Interface edits in a minibinder against a Salisediminibacterium UspA domain protein

The target is a UspA domain protein from Salisediminibacterium, and the sequence used here may be a single domain of it: MNIVPHYEDAILEVTVDGEFTDEEITRLEAHFKEMKAGHSQVKMLLVIDNIHVTLKGLIEDLKFDMKYWNDFDKIAVVSDKKSVEIVTRLSSVLPKLEMKHFTLSKVTDATSWLKE

The binding site is a largely hydrophobic surface formed by helices, strands and adjoining loops, with several charged side chains among the nonpolar ones. The binder is a helical miniprotein of 85 residues.

Starting sequence: METKEERKERKEELADKALKILAKLEEVDESGDEELVEKIAEDLKELIEAGYVHIVFNILFGFSITGNKKTFKELAKFYKELIKQ

Predicted complex (target, then binder):
Amino acid sequence: MNIVPHYEDAILEVTVDGEFTDEEITRLEAHFKEMKAGHSQVKMLLVIDNIHVTLKGLIEDLKFDMKYWNDFDKIAVVSDKKSVEIVTRLSSVLPKLEMKHFTLSKVTDATSWLKE
Amino acid sequence: METKEERKERKEELADKALKILAKLEEVDESGDEELVEKIAEDLKELIEAGYVHIVFNILFGFSITGNKKTFKELAKFYKELIKQ
């Protein structure tokens, strides 16, 4: 997992290509807390190419989600996976958070959407 | 005031609902069935109305990071373990 914070825009750029572990979620939380200290809401650019989820990683992710779900206003999910498209459509049921799906070739469009 | 037994029953009901939604998500991922997508949306809205918006976020975010059927199985395993707590 590669994490690049964009402090001016309150965007946390997260690239996942490989294992999704509890140690990587701990790193993600540290970056999120630093970003949150300077902003009321955080945006995420999540780029998923190839992912293998471990049970410990999933547990830590769900703890992170439960703790911070209200602190996100936009999440752009960049992936060529069909399952991501389905989830993005379903995210419209959420009252505060917007999620939008982009293909891997459209990452620039994803970044532009987050800044709107 | 909720008892320990009532809290355990509520957790089990919540975990069961989450597992059923995950099964539908896996099925629609394979089939592309639009009617099933709408049924999932209805299930998610029910959870939100019941005060479980954080669970809906967990399901959607957790599912959005998955890239294969093995990942769906790990997520389902997590919710089954949640019942045992």

All structures are predictions, and the binding outcomes are computed from their interfaces rather than measured. Each design is made from the best one so far, called the reference, and compared with it.

At the start, binder helices 1 and 2 lie against target Ile86, Arg89, Leu90 and Val93. Helix 3 contacts target residues in both helices and strands, while helix 4 covers target Leu58, Ile59 and Leu62.

Design 1 combines V37F in helix 2, H54A in helix 3 and T71L in helix 4, and its predicted affinity is higher. Binder Phe37 keeps the contact with target Leu90 and adds Arg89, while Ala54 sits against target Asp65 and Met66 instead of Trp69. Binder Leu71, longer and less polar than threonine, reaches target Leu55 as well as Val53. The contributions cannot be separated here, and all three edits pass into the new reference.

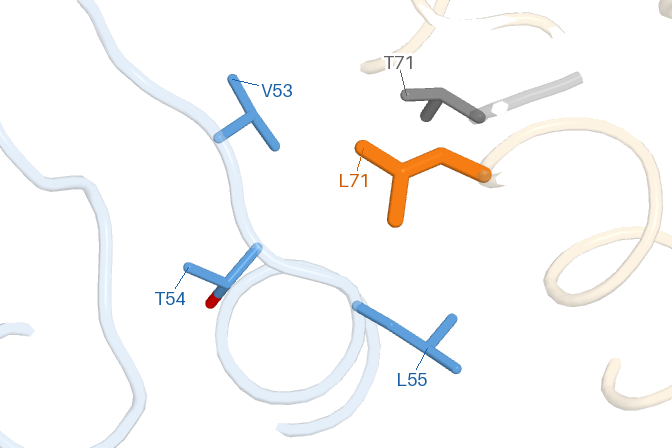
T71L beside target Val53, Thr54 and Leu55, with the old binder overlaid on the new pose, the old side chain gray, the new one orange and target residues blue. Throughout, dashed lines are the polar contacts of just the one model drawn; the text counts only contacts that most of the models share.

Design 2 makes the reversion A54H and underperforms in silico. Binder His54 returns to target Trp69, leaving Asp65 and Met66, and the binder adopts a different pose. This isolates an advantage for alanine, possibly because the imidazole ring is too bulky for the reference arrangement. Ala54 stays in the binder.

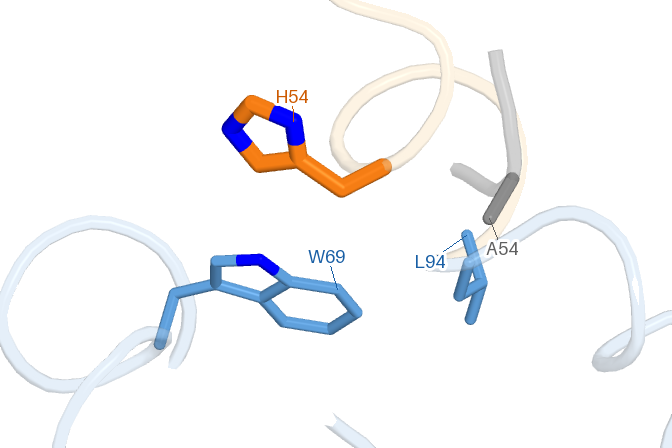
A54H near target Trp69 and Leu94, with the old binder overlaid on the new pose.

With A54G, design 3 leaves predicted affinity essentially unchanged. Binder Gly54 only grazes target Asp65, Met66 and Trp69, and binder Asn58 exchanges a hydrogen bond to the target Leu58 backbone for one to Asp65. Given the histidine result, small size seems to matter more here than the contacts of the alanine methyl group. The reference is kept.

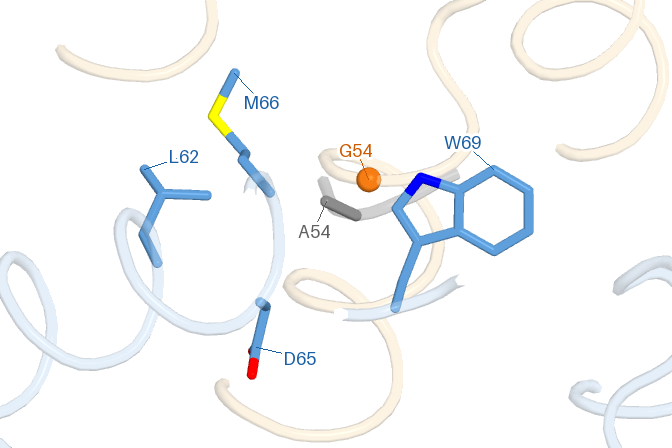
A54G with target Leu62, Asp65, Met66 and Trp69.

Design 4 carries V56I in helix 3 and is expected to be a weaker binder. Binder Val56 rests against target Leu94, whereas the larger isoleucine hardly meets it, and binder Ile55 loses its contact with target Leu62. The extra carbon may disturb how the helix seats, and the edit is dropped.

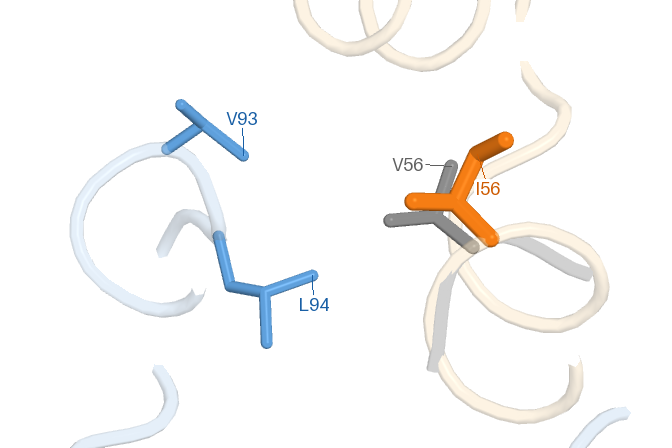
V56I beside target Val93 and Leu94.

In design 5, V53P is predicted to stabilize the complex. Binder Pro53 retains target Trp69 but gives up Pro95. Elsewhere, binder Asp29 and Leu60 gain contacts with target Ser83 and Ser91, respectively, while binder Ser64 loses a backbone hydrogen bond to target Ser83. Proline often suits the beginning of a helix, so its rigidity may help position helix 3. This design becomes the reference.

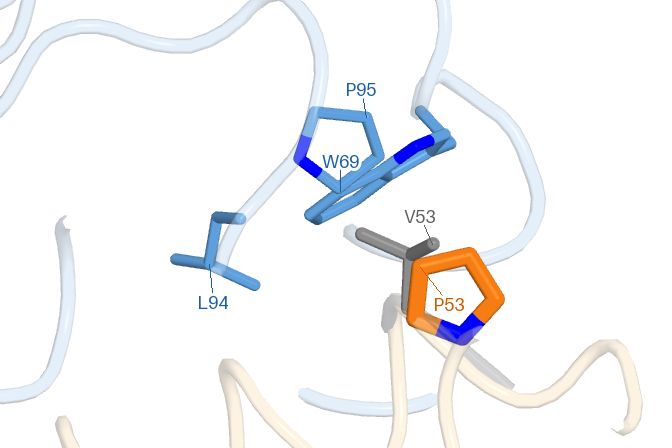
V53P with target Trp69, Leu94 and Pro95.

Design 6 brings together V28G in helix 1, I55F in helix 3 and F78M in helix 4, and predicted affinity is lower. Binder Gly28 loses the valine's contact with target Ile86, and Phe55 finds no lasting partner. Binder Met78 adds target Leu55 and Leu58 to Ile59 and Leu62, but binder Phe37 comes off target Leu90. The lost packing may outweigh the methionine's reach, and none of the edits is kept.

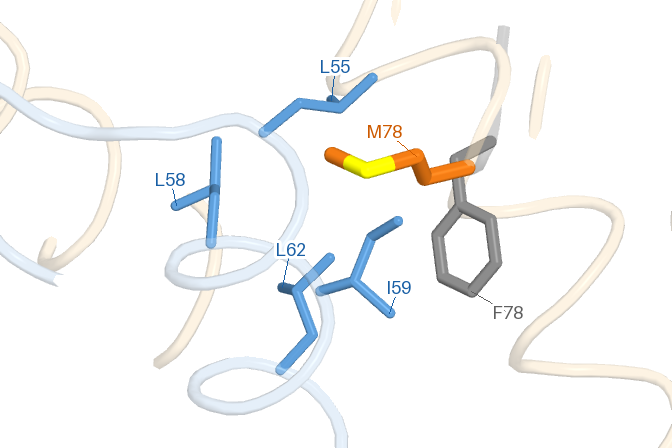
F78M among target Leu55, Leu58, Ile59 and Leu62.

S64A, late in helix 3, is the only edit in design 7 and is predicted to destabilize the complex. Binder Ala64 still meets target Val87, adding Val84 and a backbone hydrogen bond to Ser83. However, binder Asp29, Phe61 and Ile65 lose target Ser83, Asp61 and Ile48, respectively. The serine hydroxyl may support a better overall placement, and serine is retained.

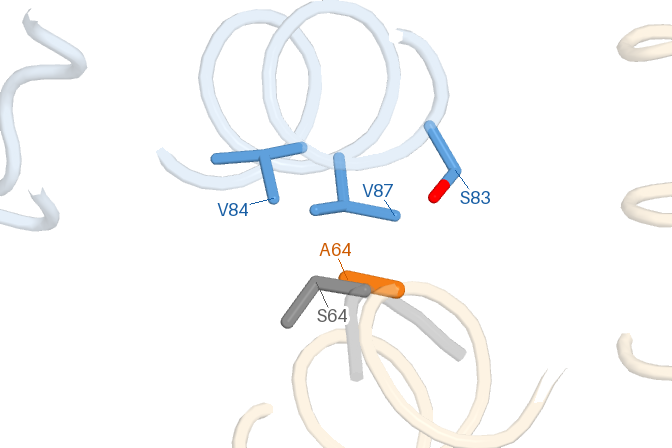
S64A beside target Ser83, Val84 and Val87.

Design 8, with E34A and I40V in helix 2 and I65V in helix 3, is expected to be a much weaker binder. The shortened helix 2 side chains lose the salt bridge to target Arg89 and a contact with Leu90. In a different pose, binder Val65 keeps target Ile48, trades Val53 for Ile51 and forms a backbone hydrogen bond to Lys81. Weaker anchoring of helix 2 is a plausible cause, though no edit is isolated. The reference stands.

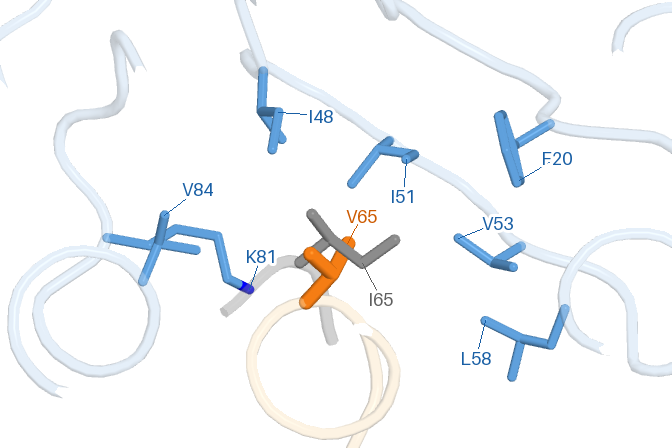
I65V with target residues including Ile48, Ile51, Val53 and Lys81.

Design 9 places T66I in the loop after helix 3, and predicted affinity is far lower. Binder Thr66 lies against target Val53, whereas isoleucine turns to target Leu58. Binder Leu60 and Phe61 also lose target Ser91 and Asp61. A larger side chain without a hydroxyl may reshape the loop and shift the preceding helix, and the edit is discarded.

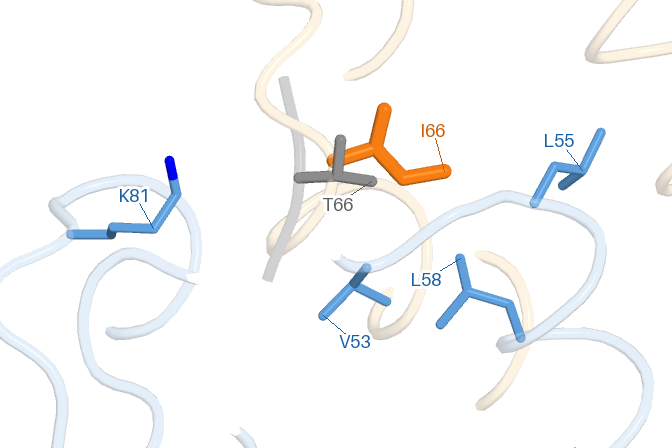
T66I near target Val53, Leu55, Leu58 and Lys81.

Design 10 introduces G62A in helix 3 and outperforms the reference in silico. Where glycine scarcely reaches target Leu58, the alanine methyl group makes a nonpolar contact. Binder Leu60 and Phe61 gain the target strand residues Met99 and Val77, and binder Asp29 gains target Ile86. Alanine probably fills a small gap and may also steady the helix. The edit is carried forward.

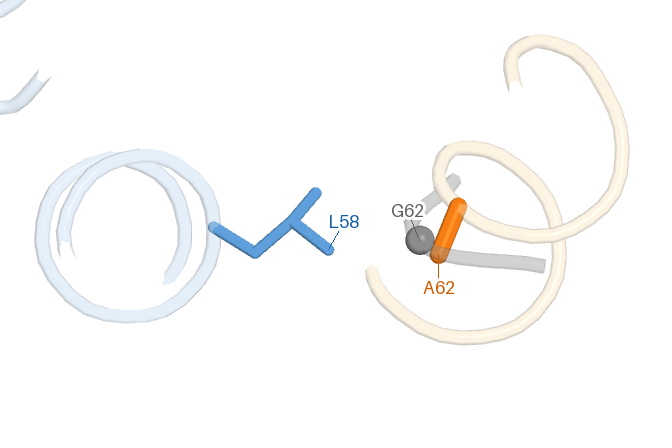
G62A next to target Leu58.

Together, A41L in helix 2, F61K in helix 3 and L75F in helix 4 are predicted to destabilize the complex greatly in design 11. Binder Lys61 replaces the phenylalanine's packing against target Phe20, Leu46, Ile48, Leu58 and Val77 with salt bridges to Asp61 and Asp65. Binder Leu41 meets target Leu90 and Val93 more fully than alanine does, while Phe75 keeps target Leu58 but loses Leu55. Either lost packing or added bulk could be responsible, and the reference is unchanged.

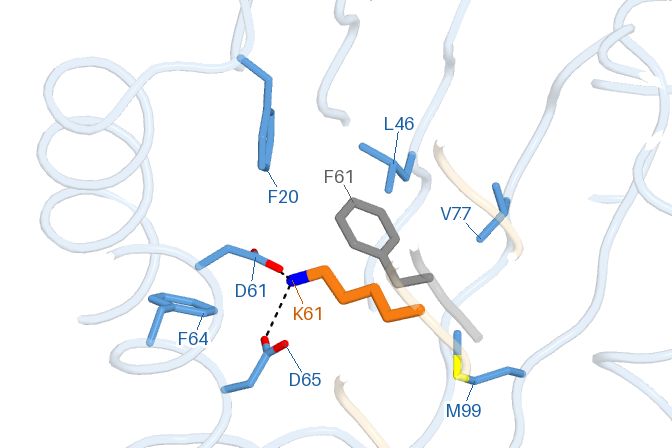
F61K with target residues including Phe20, Leu46, Asp61, Asp65 and Val77.

Design 12 joins F61K with G67D in the loop and F78Y in helix 4, and is expected to be a stronger binder. Binder Lys61 again pairs with target Asp61 and Asp65, this time retaining Leu46, and binder Asn58 gains a hydrogen bond to target Asp65. Binder Asp67 forms a salt bridge with target Lys81, which glycine only brushes, and Tyr78 preserves the contacts with target Ile59 and Leu62.

Charge pairing plausibly explains the gain, and all three edits enter the reference. Lysine is thus compatible with an improved design, which casts suspicion on A41L or L75F in design 11, although its new companions could instead be offsetting a cost.

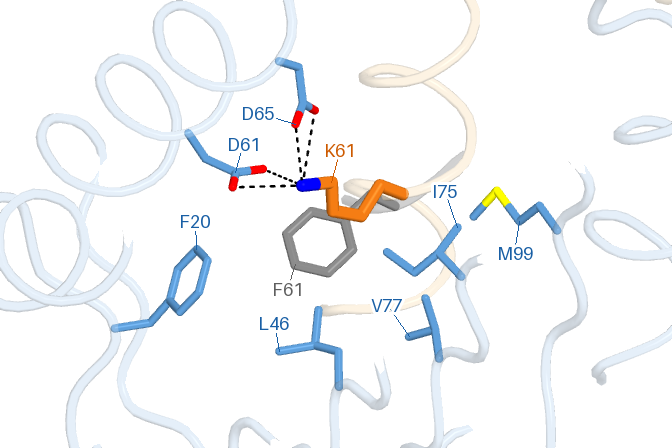
F61K with target residues including Leu46, Asp61, Asp65, Ile75 and Met99.

Predicted affinity is lower for design 13, which carries F37L in helix 2 with E74A and Y79E in helix 4. Binder Leu37 holds target Leu90 but no longer reaches Arg89. Binder Ala74 and Glu79 keep the existing contacts with target Leu55 and Leu62, although the latter now faces a charged side chain instead of a ring. Losing aromatic surface may account for the result, and the edits are set aside.

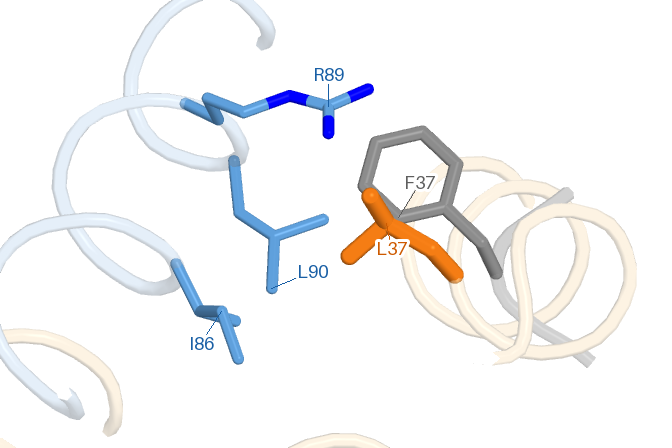
F37L beside target Ile86, Arg89 and Leu90.

Design 14 combines S64Y, E74I and Y78Q, and underperforms by a wide margin in silico. In the reference, binder Ser64 fits among target Val77, Val87 and His101, with a backbone hydrogen bond to Ser79. Tyrosine lies instead against target Ile86, Val87 and Leu90, suggesting that it is too large for that space. The pose shifts and the salt bridge to target Arg89 breaks. Binder Ile74 stays on target Leu55, while Gln78 loses target Leu62. No edit is adopted.

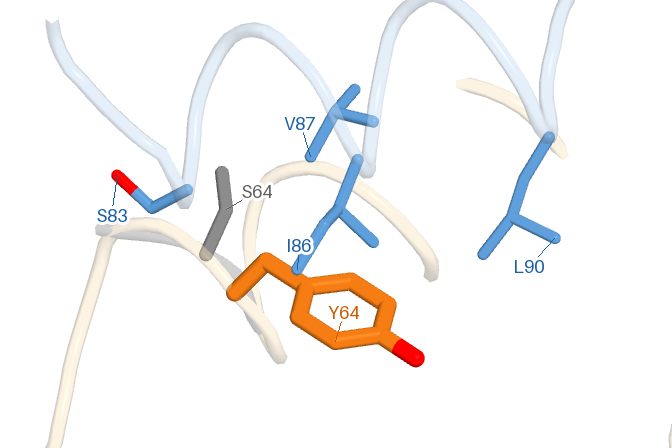
S64Y near target Ser83, Ile86, Val87 and Leu90, with the old binder overlaid on the new pose.

With L25I in helix 1, F57L in helix 3 and E74M in helix 4, design 15 is expected to be a weaker binder. Binder Leu57 keeps target Asp65, Ile75 and Leu97 but loses the ring's contacts with Trp69, Phe72, Leu94 and Met99. Binder Ile25 settles against target Leu90, and Met74 remains on target Leu55. An underfilled pocket at binder position 57 is the likeliest explanation, though it is not tested alone. The reference is kept.

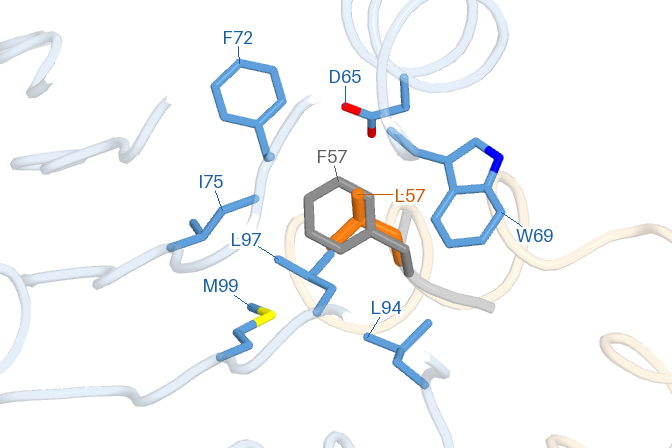
F57L among target Asp65, Trp69, Phe72, Ile75, Leu94, Leu97 and Met99.

Design 16 makes the single edit N58R in helix 3, and its predicted affinity is much lower. Binder Asn58 hydrogen bonds to target Asp61 and Asp65 while touching Leu62. Arginine, despite its complementary charge, pairs with neither aspartate and lies along target Leu62 and Met66. The short amide appears to have the reach and geometry that this position needs, and asparagine stays.

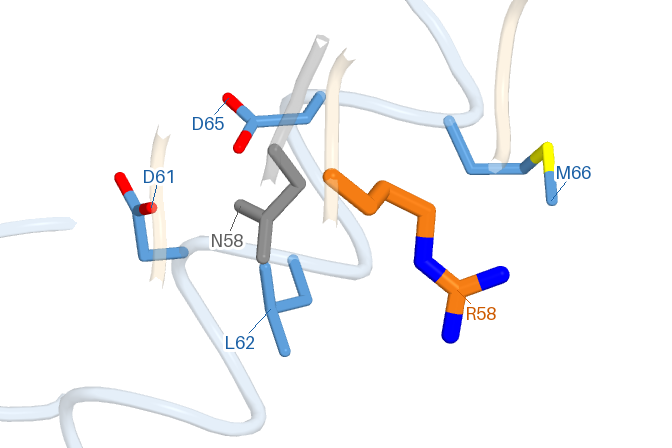
N58R with target Asp61, Leu62, Asp65 and Met66.

In design 17, L44F in helix 2, F63Y in helix 3 and L75K in helix 4 are predicted to destabilize the complex severely. Binder Phe44 still contacts target Leu90 and Val93. Binder Tyr63 keeps target Ile86 and the backbone hydrogen bond to Lys81 but loses Val87, and binder Lys75 remains on target Leu58. These modest changes do not explain so large a drop, although added polarity beside hydrophobic residues may contribute. The edits are not retained.

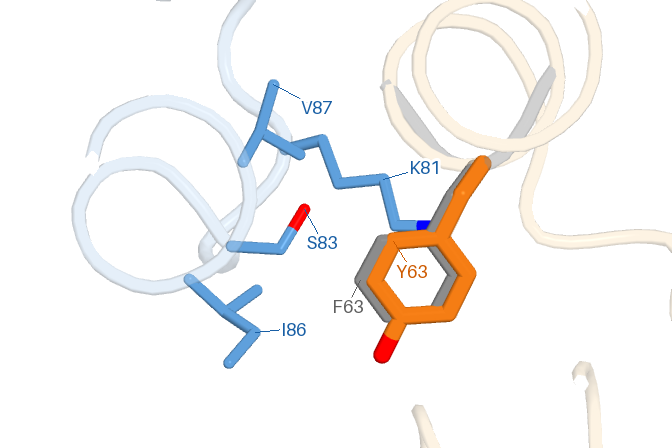
F63Y beside target Lys81, Ser83, Ile86 and Val87.

Design 18 carries L25F, F57H and L71P, and strongly underperforms in silico. Binder His57 hydrogen bonds to target Asp65 and keeps Trp69 and Leu97, but loses Phe72, Ile75, Leu94 and Met99. Binder Pro71 loses target Val53, while Phe25 lies against target Leu90. A polar ring in a mostly hydrophobic pocket and a proline in helix 4 may both be costly. The reference is unchanged.

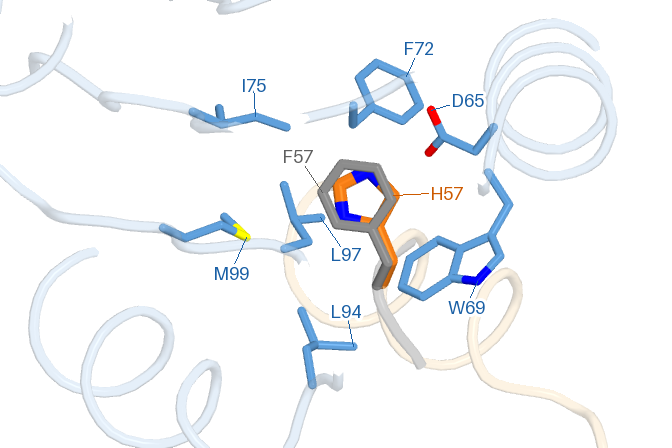
F57H among target Asp65, Trp69, Phe72, Ile75, Leu94, Leu97 and Met99.

The best design overall is design 12, which carries V37F, V53P, H54A, F61K, G62A, G67D, T71L and F78Y. Its predicted affinity is far higher than that of the starting design, and its interface is modelled with confidence.

Final sequence: METKEERKERKEELADKALKILAKLEEVDESGDEELFEKIAEDLKELIEAGYPAIVFNILKAFSITDNKKLFKELAKYYKELIKQ

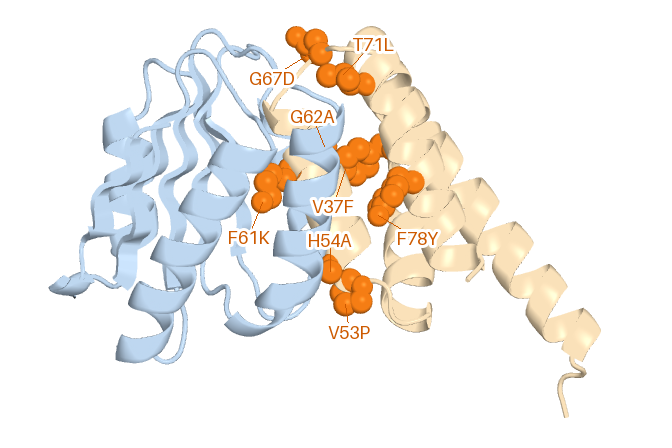
The whole final complex, with the target pale blue, the binder pale orange and side chains that differ from the start as orange spheres.

The predictions favor a binder whose helix 3 combines hydrophobic packing with well-placed polar groups. Binder Phe57 fills the pocket lined by target Trp69, Phe72, Ile75, Leu94, Leu97 and Met99, with binder Leu60, Phe63 and Ile65 extending the nonpolar surface. Binder Asn58 and Lys61 engage target Asp61 and Asp65, and binder Asp67 pairs with target Lys81. Single edits in the binder support proline at 53, alanine or glycine at 54, valine at 56, asparagine at 58, alanine at 62, serine at 64 and threonine at 66.

On the flanks, the predictions favor binder Glu34 and Phe37 at target Arg89 and Leu90, and binder Leu71, Leu75, Tyr78 and Tyr79 over the hydrophobic stretch from target Val53 to Leu62. These preferences, like those at binder positions 57, 61 and 67, rest on combined edits and are less certain. The models argue against histidine at binder position 54, isoleucine at 56 or 66, arginine at 58 and alanine at 64. More tentatively, they disfavor a bulky ring at 64, a smaller or polar residue at 57, and trimming the side chains that hold helices 1 and 2 against the target.